Side-chain swaps in a nanobody against single-stranded DNA-binding protein

We began with a nanobody modelled against the strands of single-stranded DNA-binding protein, with all three of its binding loops touching the target. Every structure and outcome here was predicted by computation, and none was measured.

The target was: MWGQTLQIGHIGEPEARTNGSGKTYVRFGINMAKKSGDEPMWLNCILGGRFAEVMKDRLKRGQLVFVEGELSFRKADNGTVYTNLMVDTCRILRDPRSAGAADDGDDKVEFPF

The starting nanobody was: EVQLVESGGGLVQPGGSLRLSCAASGFLSSVRRLSWVRQAPGKGLEWVATINLVYGYKDYVDSVQGRFTISRDNAKKSLYLQMNSLRAEDTAVYYCARIFPNYEDDTIEVLKRGQGTLVTVSS

The two are predicted to dock like this:
């Protein structure tokens, strides 16, 4: 079964990593919280392949991004289910705000086309 | 449900070329990526190439970069792999597939594939 997830939100600290084959991927969280002031609810995002080489130097904590991809679920031996969004598309919509800003309401979201 | 059928494999000399085809049918409008994967005799599956069907982005394993080209024909609902400058190590069964990669452990999970088509590169 296929599913597509489109999300706009602010990201946490991105991590660029190299796997055992020497290929780059980037991990970052996107905040799924519905309202400003709510506790953050992170969706883990994985950006790989050629796109990761481009984006590893461009993604920064606090950016507003658009992502599009497929959810992946992986069950660990202890029964924990890990959820990742396998990103097909990632577009940076806005750079981080100055310190102290918390509310990034709907009027700040730009459609990325 | 998507059905995938590969064709175009055969015996070819080193340095030669082949074009593989994949006919896709059924539930196509929700398919966002298609890939070629291959399995050499006695080896595990290896990812070869992926095309993003929405935006057209293409990616290749390093060993085939510059020699292989993935492409598509939307009207014919077909995916292609043009393989040039073939080498003996390209000998494998090639599959058209939908996959999820695991970038952390460099593995792939195959969600759907066809029956495969054999490519043999030999003198």
């Amino acid at each position: 079964m296929w599913g597509q997830t489109l999300q706009i939100g602010h990201i946490g600290e991105p991590e660029a990593r190299t796997n055992g084959s020497g290929k780059t991927y980037v991990r970052f969280g996107i905040n799924m919280a519905k309202k400003s002031g709510d506790e953050p609810m992170w969706l883990n995002c994985i950006l790989g392949g050629r796109f990761a080489e481009v984006m590893k130097d461009r993604l920064k904590r606090g950016q507003l991004v658009f992502v599009e991809g497929e959810l992946s679920f992986r069950k660990a031996d202890n029964g924990t289910v890990y959820t990742n969004l396998m990103v097909d598309t990632c577009r940076i919509l806005r750079d981080p705000r100055s310190a102290g800003a918390a509310d990034d309401g709907d009027d700040k979201v730009e459609f990325p086309f | 449900e998507v059905q995938l059928v590969e064709s175009g494999g055969g015996l070819v000399q080193p340095g030669g070329s082949l074009r593989l085809s994949c006919a896709a049918s059924g539930f196509l409008s929700s398919v966002r990526r298609l890939s070629w994967v291959r399995q050499a005799p006695g080896k595990g599956l290896e990812w070869v190439a992926t095309i993003n069907l929405v935006y057209g982005y293409k990616d290749y394993v390093d060993s085939v970069q510059g020699r292989f080209t993935i492409s598509r024909d939307n009207a014919k609902k077909s995916l292609y792999l043009q393989m040039n400058s073939l080498r003996a190590e390209d000998t494998a069964v090639y599959y058209c597939a939908r996959i999820f990669p695991n970038y952390e452990d460099d593995t792939i999970e195959v969600l759907k594939r066809g029956q495969g088509t054999l490519v043999t590169v030999s003198s």

Residues were numbered sequentially along each chain, without an antibody scheme. In the binder's CDR1, R32 paired with target E68, and R33 with target E70 and D88. CDR2 placed Y55 against target T89 and D59 against target R50. CDR3 stretched from target W2, across M86, to the region around Y25. Each swap was made in the working design, meaning the best nanobody so far.

Trial 1 was Y55F, removing the hydroxyl from a tyrosine that hydrogen-bonded to target E68 and rested on T89. The ranking hardly moved, and tyrosine stayed. Phenylalanine kept the T89 contact without the hydrogen bond, suggesting that this bond was worth little in the starting pose.

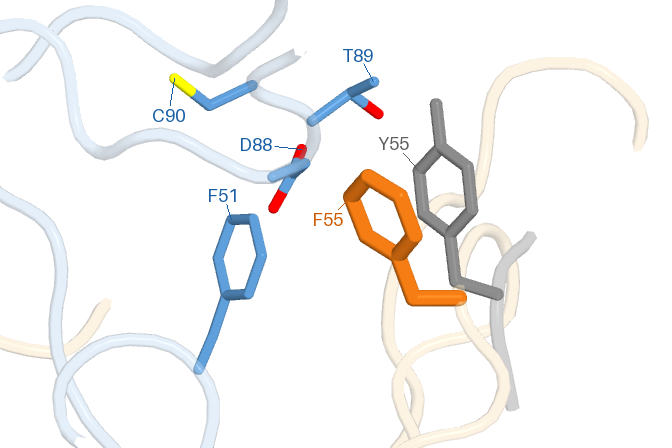
Y55F beside target F51, D88, T89 and C90, with the old side chain overlaid in gray, the new one in orange and the target's residues in blue. Throughout, dashed lines are the polar contacts of just the one model drawn; the discussion ignores those that don't recur across predictions.

Trial 2, Y57R, replaced a CDR2 tyrosine that only grazed target D88. The calculation had no real preference, so the swap was left behind. Arginine lay against target F51 and bonded to the D88 backbone. Binder N52 also gained a bond to D88, while binder R98 lost target W2, so gains and losses may have cancelled.

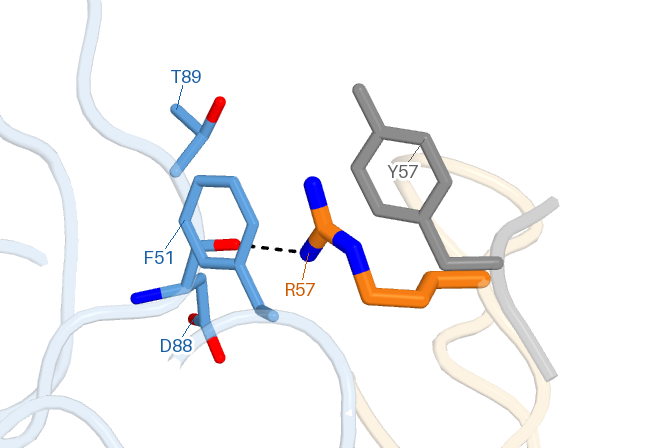
Y57R with target F51, D88 and T89.

In trial 3, R98F put a ring in place of the CDR3 arginine lying against target W2. It ranked about level, and arginine remained. Phenylalanine met the same tryptophan, which apparently accepted either neighbor in this design.

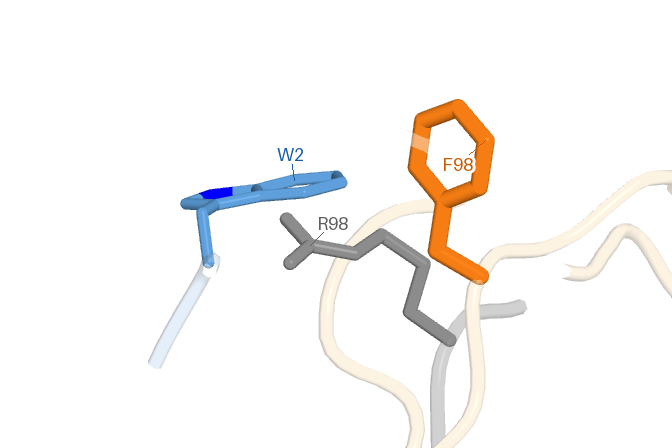
R98F next to target W2.

Trial 4 was D59I. The CDR2 aspartate had touched target R50 and hydrogen-bonded to its backbone. This swap was strongly disfavored and was dropped. No reliable pose emerged, but a branched hydrocarbon cannot accept a hydrogen bond, which offered a plausible reason.

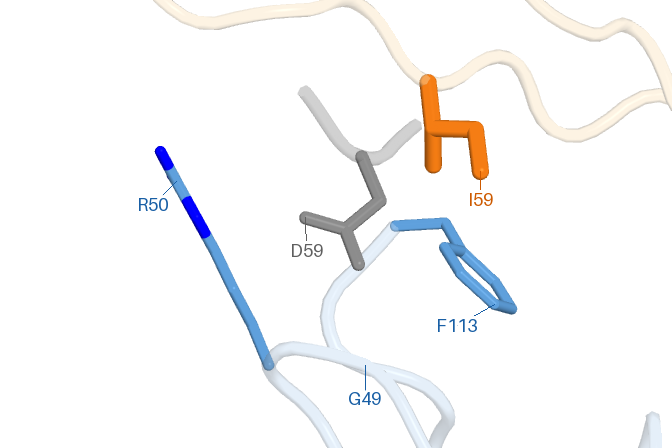
D59I with target G49, R50 and F113.

Trial 5, Y103R, changed a CDR3 tyrosine that sat among target Y25, I46, G48 and M86, its backbone bonded to N19. The variant ranked far lower and was set aside. Its placement was uncertain. A flexible, charged chain was probably a poor substitute for a ring on this largely nonpolar patch.

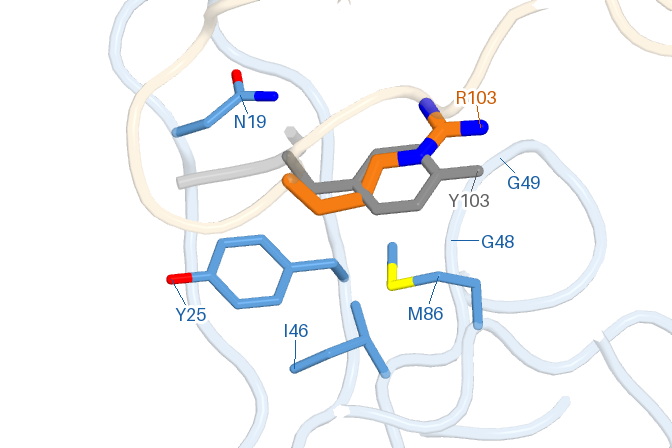
Y103R among target N19, Y25, I46, G48 and M86.

Next door, trial 6 made E104N, where glutamate had leaned on target Y25 and formed a salt bridge with R27. The calculation disfavored it, and glutamate stayed. Asparagine is both shorter and uncharged, and without a dependable pose this trial could not separate the two effects.

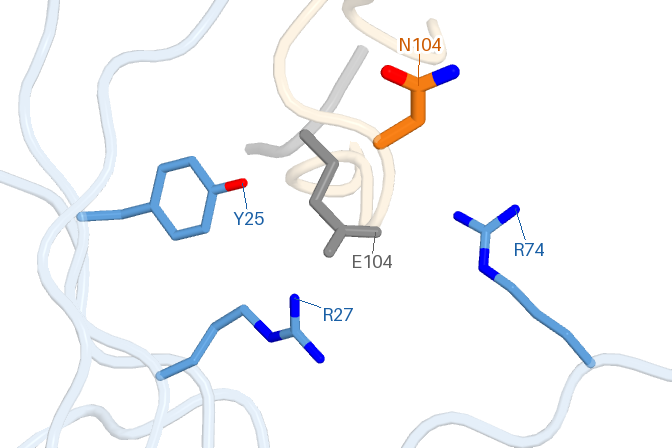
E104N near target Y25, R27 and R74.

Trial 7 was S30A, at a CDR1 serine that just brushed target W2. The ranking was essentially unchanged, and serine was retained. Alanine settled against W2 and binder D59 picked up target G49, but neither contact seemed to add much.

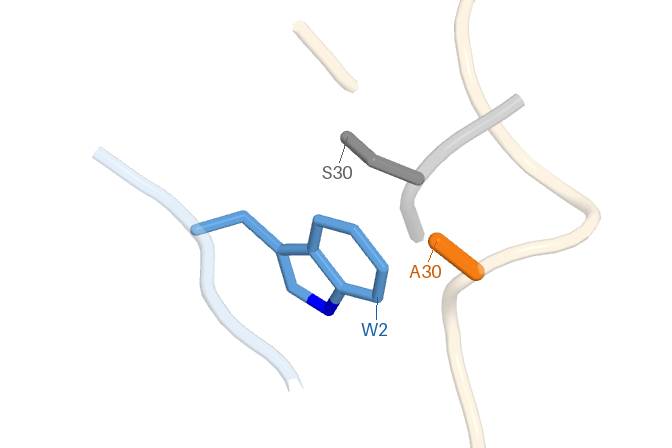
S30A beside target W2.

Trial 8, Y103W, returned to the tyrosine on target Y25, I46, G48 and M86. It was strongly favored and became the working design. Tryptophan kept the backbone bond to target N19 and the contacts with Y25, I46 and G48, giving up M86 while reaching K23 and G49. Elsewhere, binder Y57 met target V54, binder D59 met target G49, and the backbone of binder Y60 bonded to target K23, although contacts with target Q4 and W2 were lost. Given the arginine result, the patch seemed to prefer a broad aromatic face, which may also have helped seat CDR2.

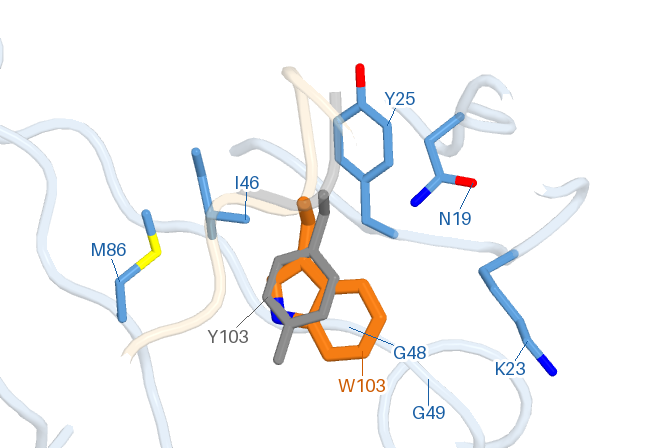
Y103W among target N19, K23, Y25, I46, G48 and G49.

Trial 9 made Y55F with W103 in place. The tyrosine now lay against target F51, T89 and P112 and hydrogen-bonded to the C90 backbone. The variant ranked far lower, so tyrosine stayed. Phenylalanine held only T89, and binder Y57, Y60 and D106 each lost an interaction too. The hydroxyl apparently mattered once it had a backbone partner: a swap that was neutral in one design could be costly in a close relative.

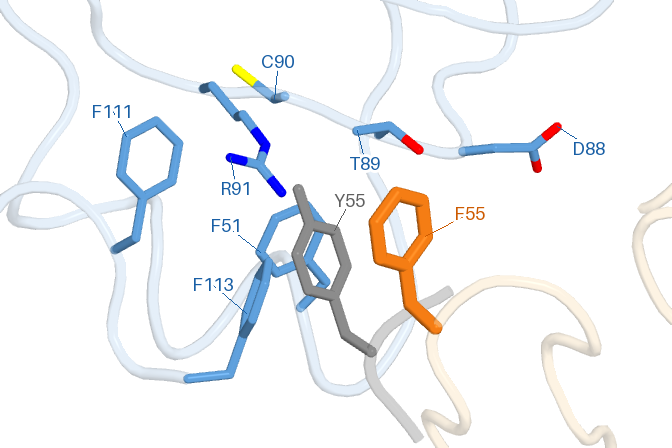
Y55F with target F51, T89, C90 and their neighbors.

Trial 10, P101K, replaced a CDR3 proline that had only a glancing contact with target M86. It ranked higher and joined W103 in the working design. Lysine found no lasting partner on the target. Binder R98 regained target W2, while binder D106 lost its packing against target N19 and S21. The contacts did not explain the gain, though removing proline may have let the loop relax.

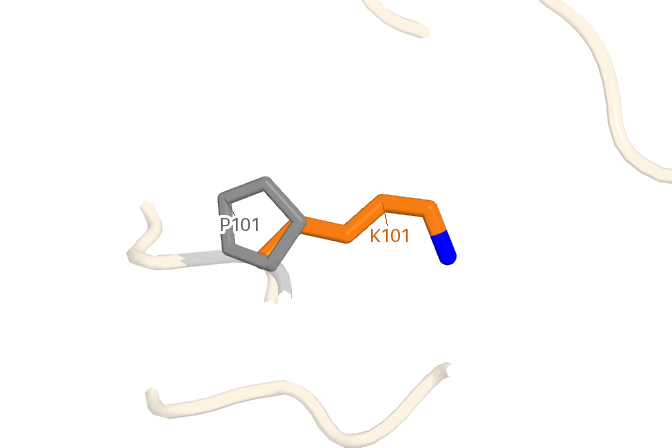
P101K, with no target residue close enough to be drawn.

In trial 11, R32K exchanged the CDR1 arginine that touched target E68 and D88 and formed a salt bridge with E68. Neither version was clearly favored, and arginine was kept. Lysine touched both acids without the bridge, and binder D106 lost a bond to the target S21 backbone. A positive charge nearby may have been enough.

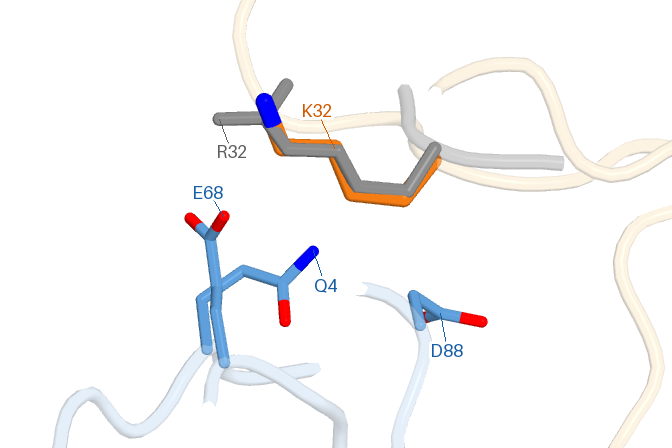
R32K near target Q4, E68 and D88.

Trial 12 was D59S, shortening the aspartate that rested on target G49 and R50 and bonded to the R50 backbone. The calculation strongly disfavored it, and it was discarded. Serine made no stable contact and the pose shifted, with binder R32 leaving target E68 and D88 for Q4. Although polar, serine was probably too short, or lacked the charge, to hold this site.

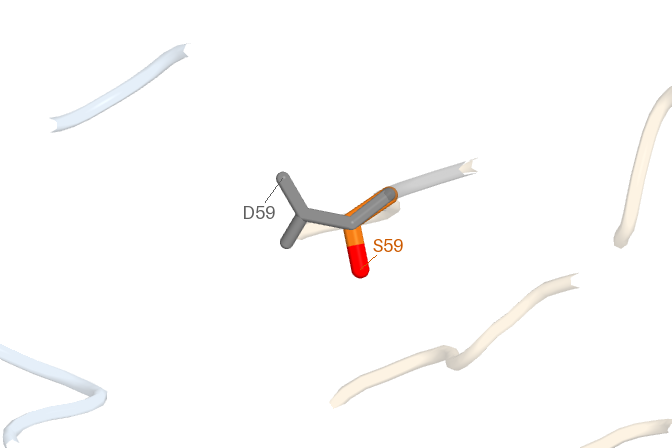
D59S, with the old binder laid onto the new pose and no target residue near enough to draw.

Trial 13, F100L, changed a CDR3 phenylalanine lying on target S72 and M86. This swap was favored and carried forward with W103 and K101. Leucine kept both contacts and added target E70, while binder V2 and V31 closed onto target W2. The smaller hydrophobic side chain may have allowed the surfaces to fit more closely.

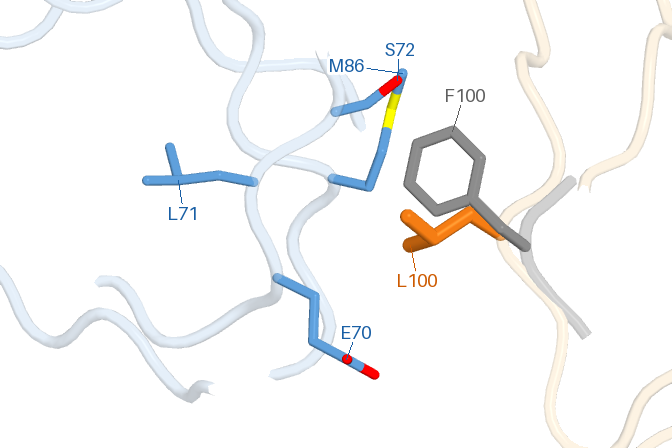
F100L against target E70, L71, S72 and M86.

Trial 14 was S30Q, at a serine that by then rested on target W2. It ranked alongside the working design and was not adopted. Glutamine made the same contact, so its extra length appeared to offer nothing.

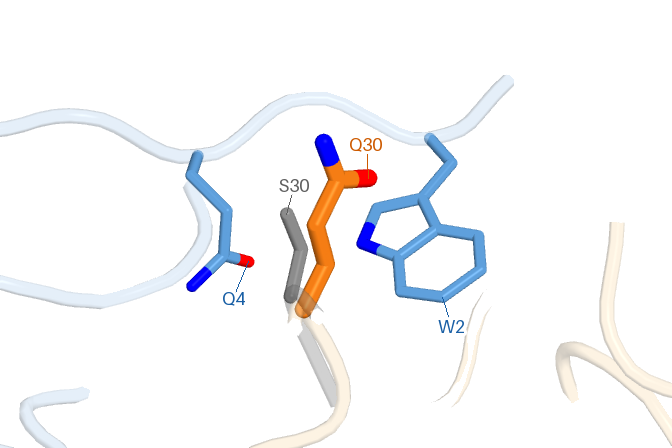
S30Q with target W2 and Q4.

Trial 15, E104M, replaced the glutamate that lay along target Y25 and I46 and paired with R27. The ranking held steady, leaving glutamate in place. Methionine lost the salt bridge but preserved both packing contacts. Set beside the asparagine result, admittedly from an earlier design, this suggested that reach and packing mattered more here than charge.

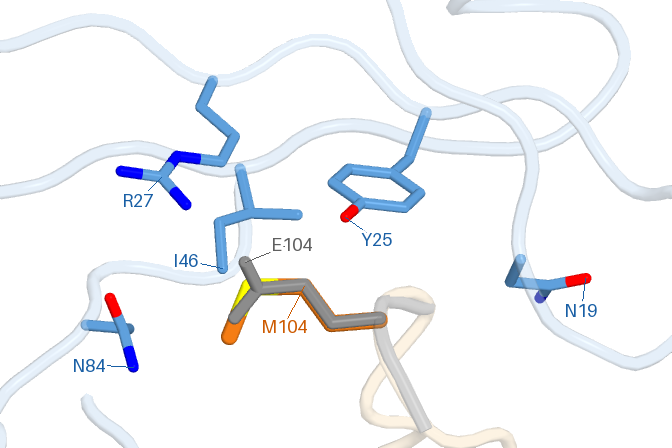
E104M with target Y25, R27, I46 and nearby residues.

In trial 16, R98M changed an arginine that now both touched target W2 and formed a salt bridge with E70. The variant ranked far lower and went no further. Methionine still met W2, but the pose moved, and binder V2, S30 and V31 all lost that tryptophan. Arginine may have helped position this cluster, a role it had not had when phenylalanine was tolerated in the starting design.

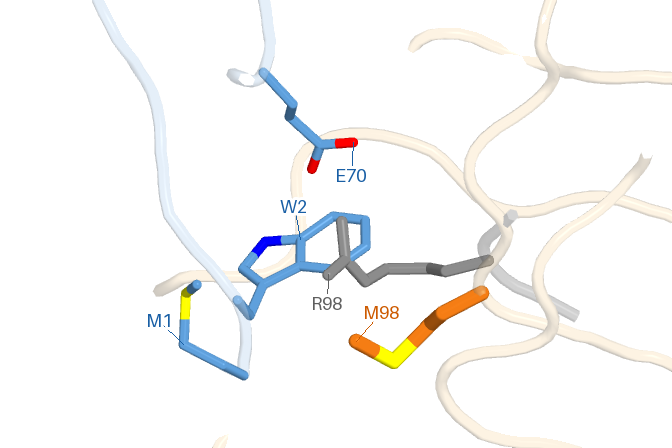
R98M beside target M1, W2 and E70.

Trial 17 was L111T, at a CDR3 leucine in marginal contact with target E70. The calculation was indifferent, and leucine stayed. Threonine remained just as peripheral, yet the salt bridge from binder R98 to target E70 disappeared. Loss of that bridge alone was therefore unlikely to explain the R98M result.

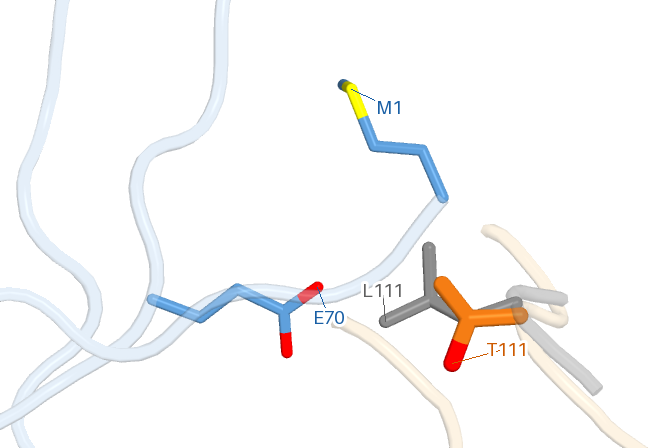
L111T near target M1 and E70.

Trial 18, S30R, put a long, charged side chain where serine touched target W2. It made no appreciable difference to the ranking and was not kept. The new residue traded W2 for a hydrogen bond from its own backbone to target Q4. Together with alanine and glutamine, it pointed to a permissive position.

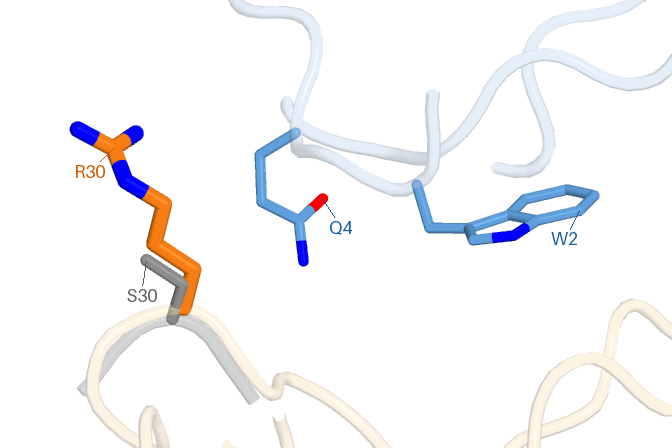
S30R with target W2 and Q4.

Trial 19 was D59Q, again at the aspartate touching target G49 and R50 and bonded to the R50 backbone. It was strongly disfavored, and aspartate remained. Glutamine only skimmed target G48, G49 and R50, and CDR1 lost contacts with target W2 and E68. With isoleucine, serine and glutamine all ranking far lower, the site seemed to call for a short, negatively charged hydrogen-bond acceptor.

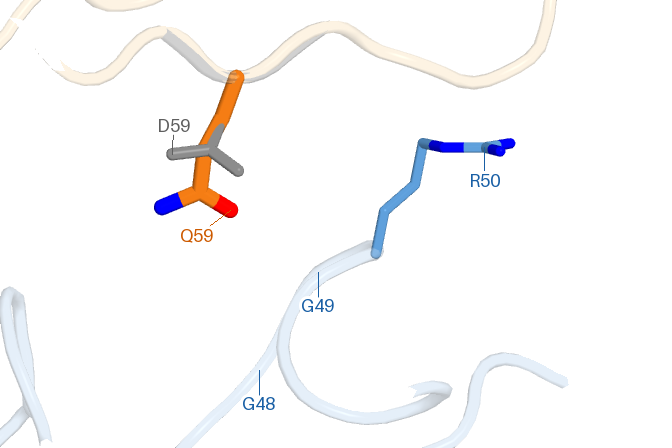
D59Q near target G48, G49 and R50, with the old binder laid onto the new pose.

The best design overall carried Y103W, P101K and F100L. It ranked far higher than the start, and its interface was predicted with confidence.

Its sequence was: EVQLVESGGGLVQPGGSLRLSCAASGFLSSVRRLSWVRQAPGKGLEWVATINLVYGYKDYVDSVQGRFTISRDNAKKSLYLQMNSLRAEDTAVYYCARILKNWEDDTIEVLKRGQGTLVTVSS

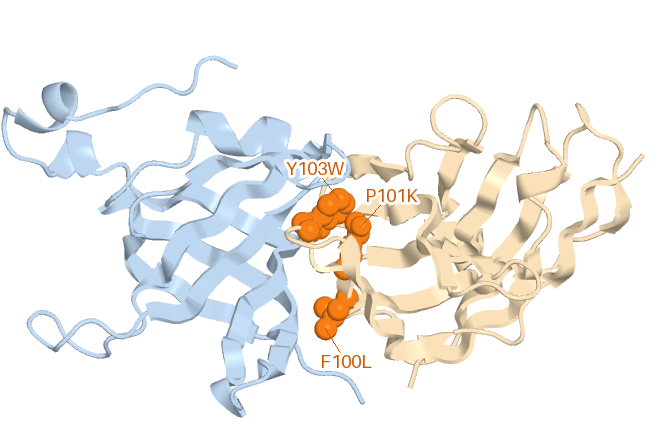
The whole final complex, with the target in pale blue, the binder in pale orange and the side chains that differ from the start as orange spheres.

So what did this target want from a binder? The predictions favored a broad aromatic side chain at binder position 103, over target K23, Y25, G48 and G49, and a long neighbor at 104 to lie along target Y25 and I46. They preferred leucine to phenylalanine at 100, and lysine to proline at 101, the latter for no evident contact. In CDR2 they favored side chains that bonded to the target's backbone, with D59 reaching target R50 and the Y55 hydroxyl reaching target C90.

Opposite the acidic target residues E68, E70 and D88, the favored design presented positive charges: arginine at 32, where lysine did about as well, the untested R33, and R98 beside target W2. Binder positions 30, 57 and 111 tolerated the swaps tried. The changes to avoid, according to the predictions, were replacing D59, putting arginine at 103 or asparagine at 104 and, once the surrounding contacts had formed, removing the Y55 hydroxyl or trading R98 for methionine.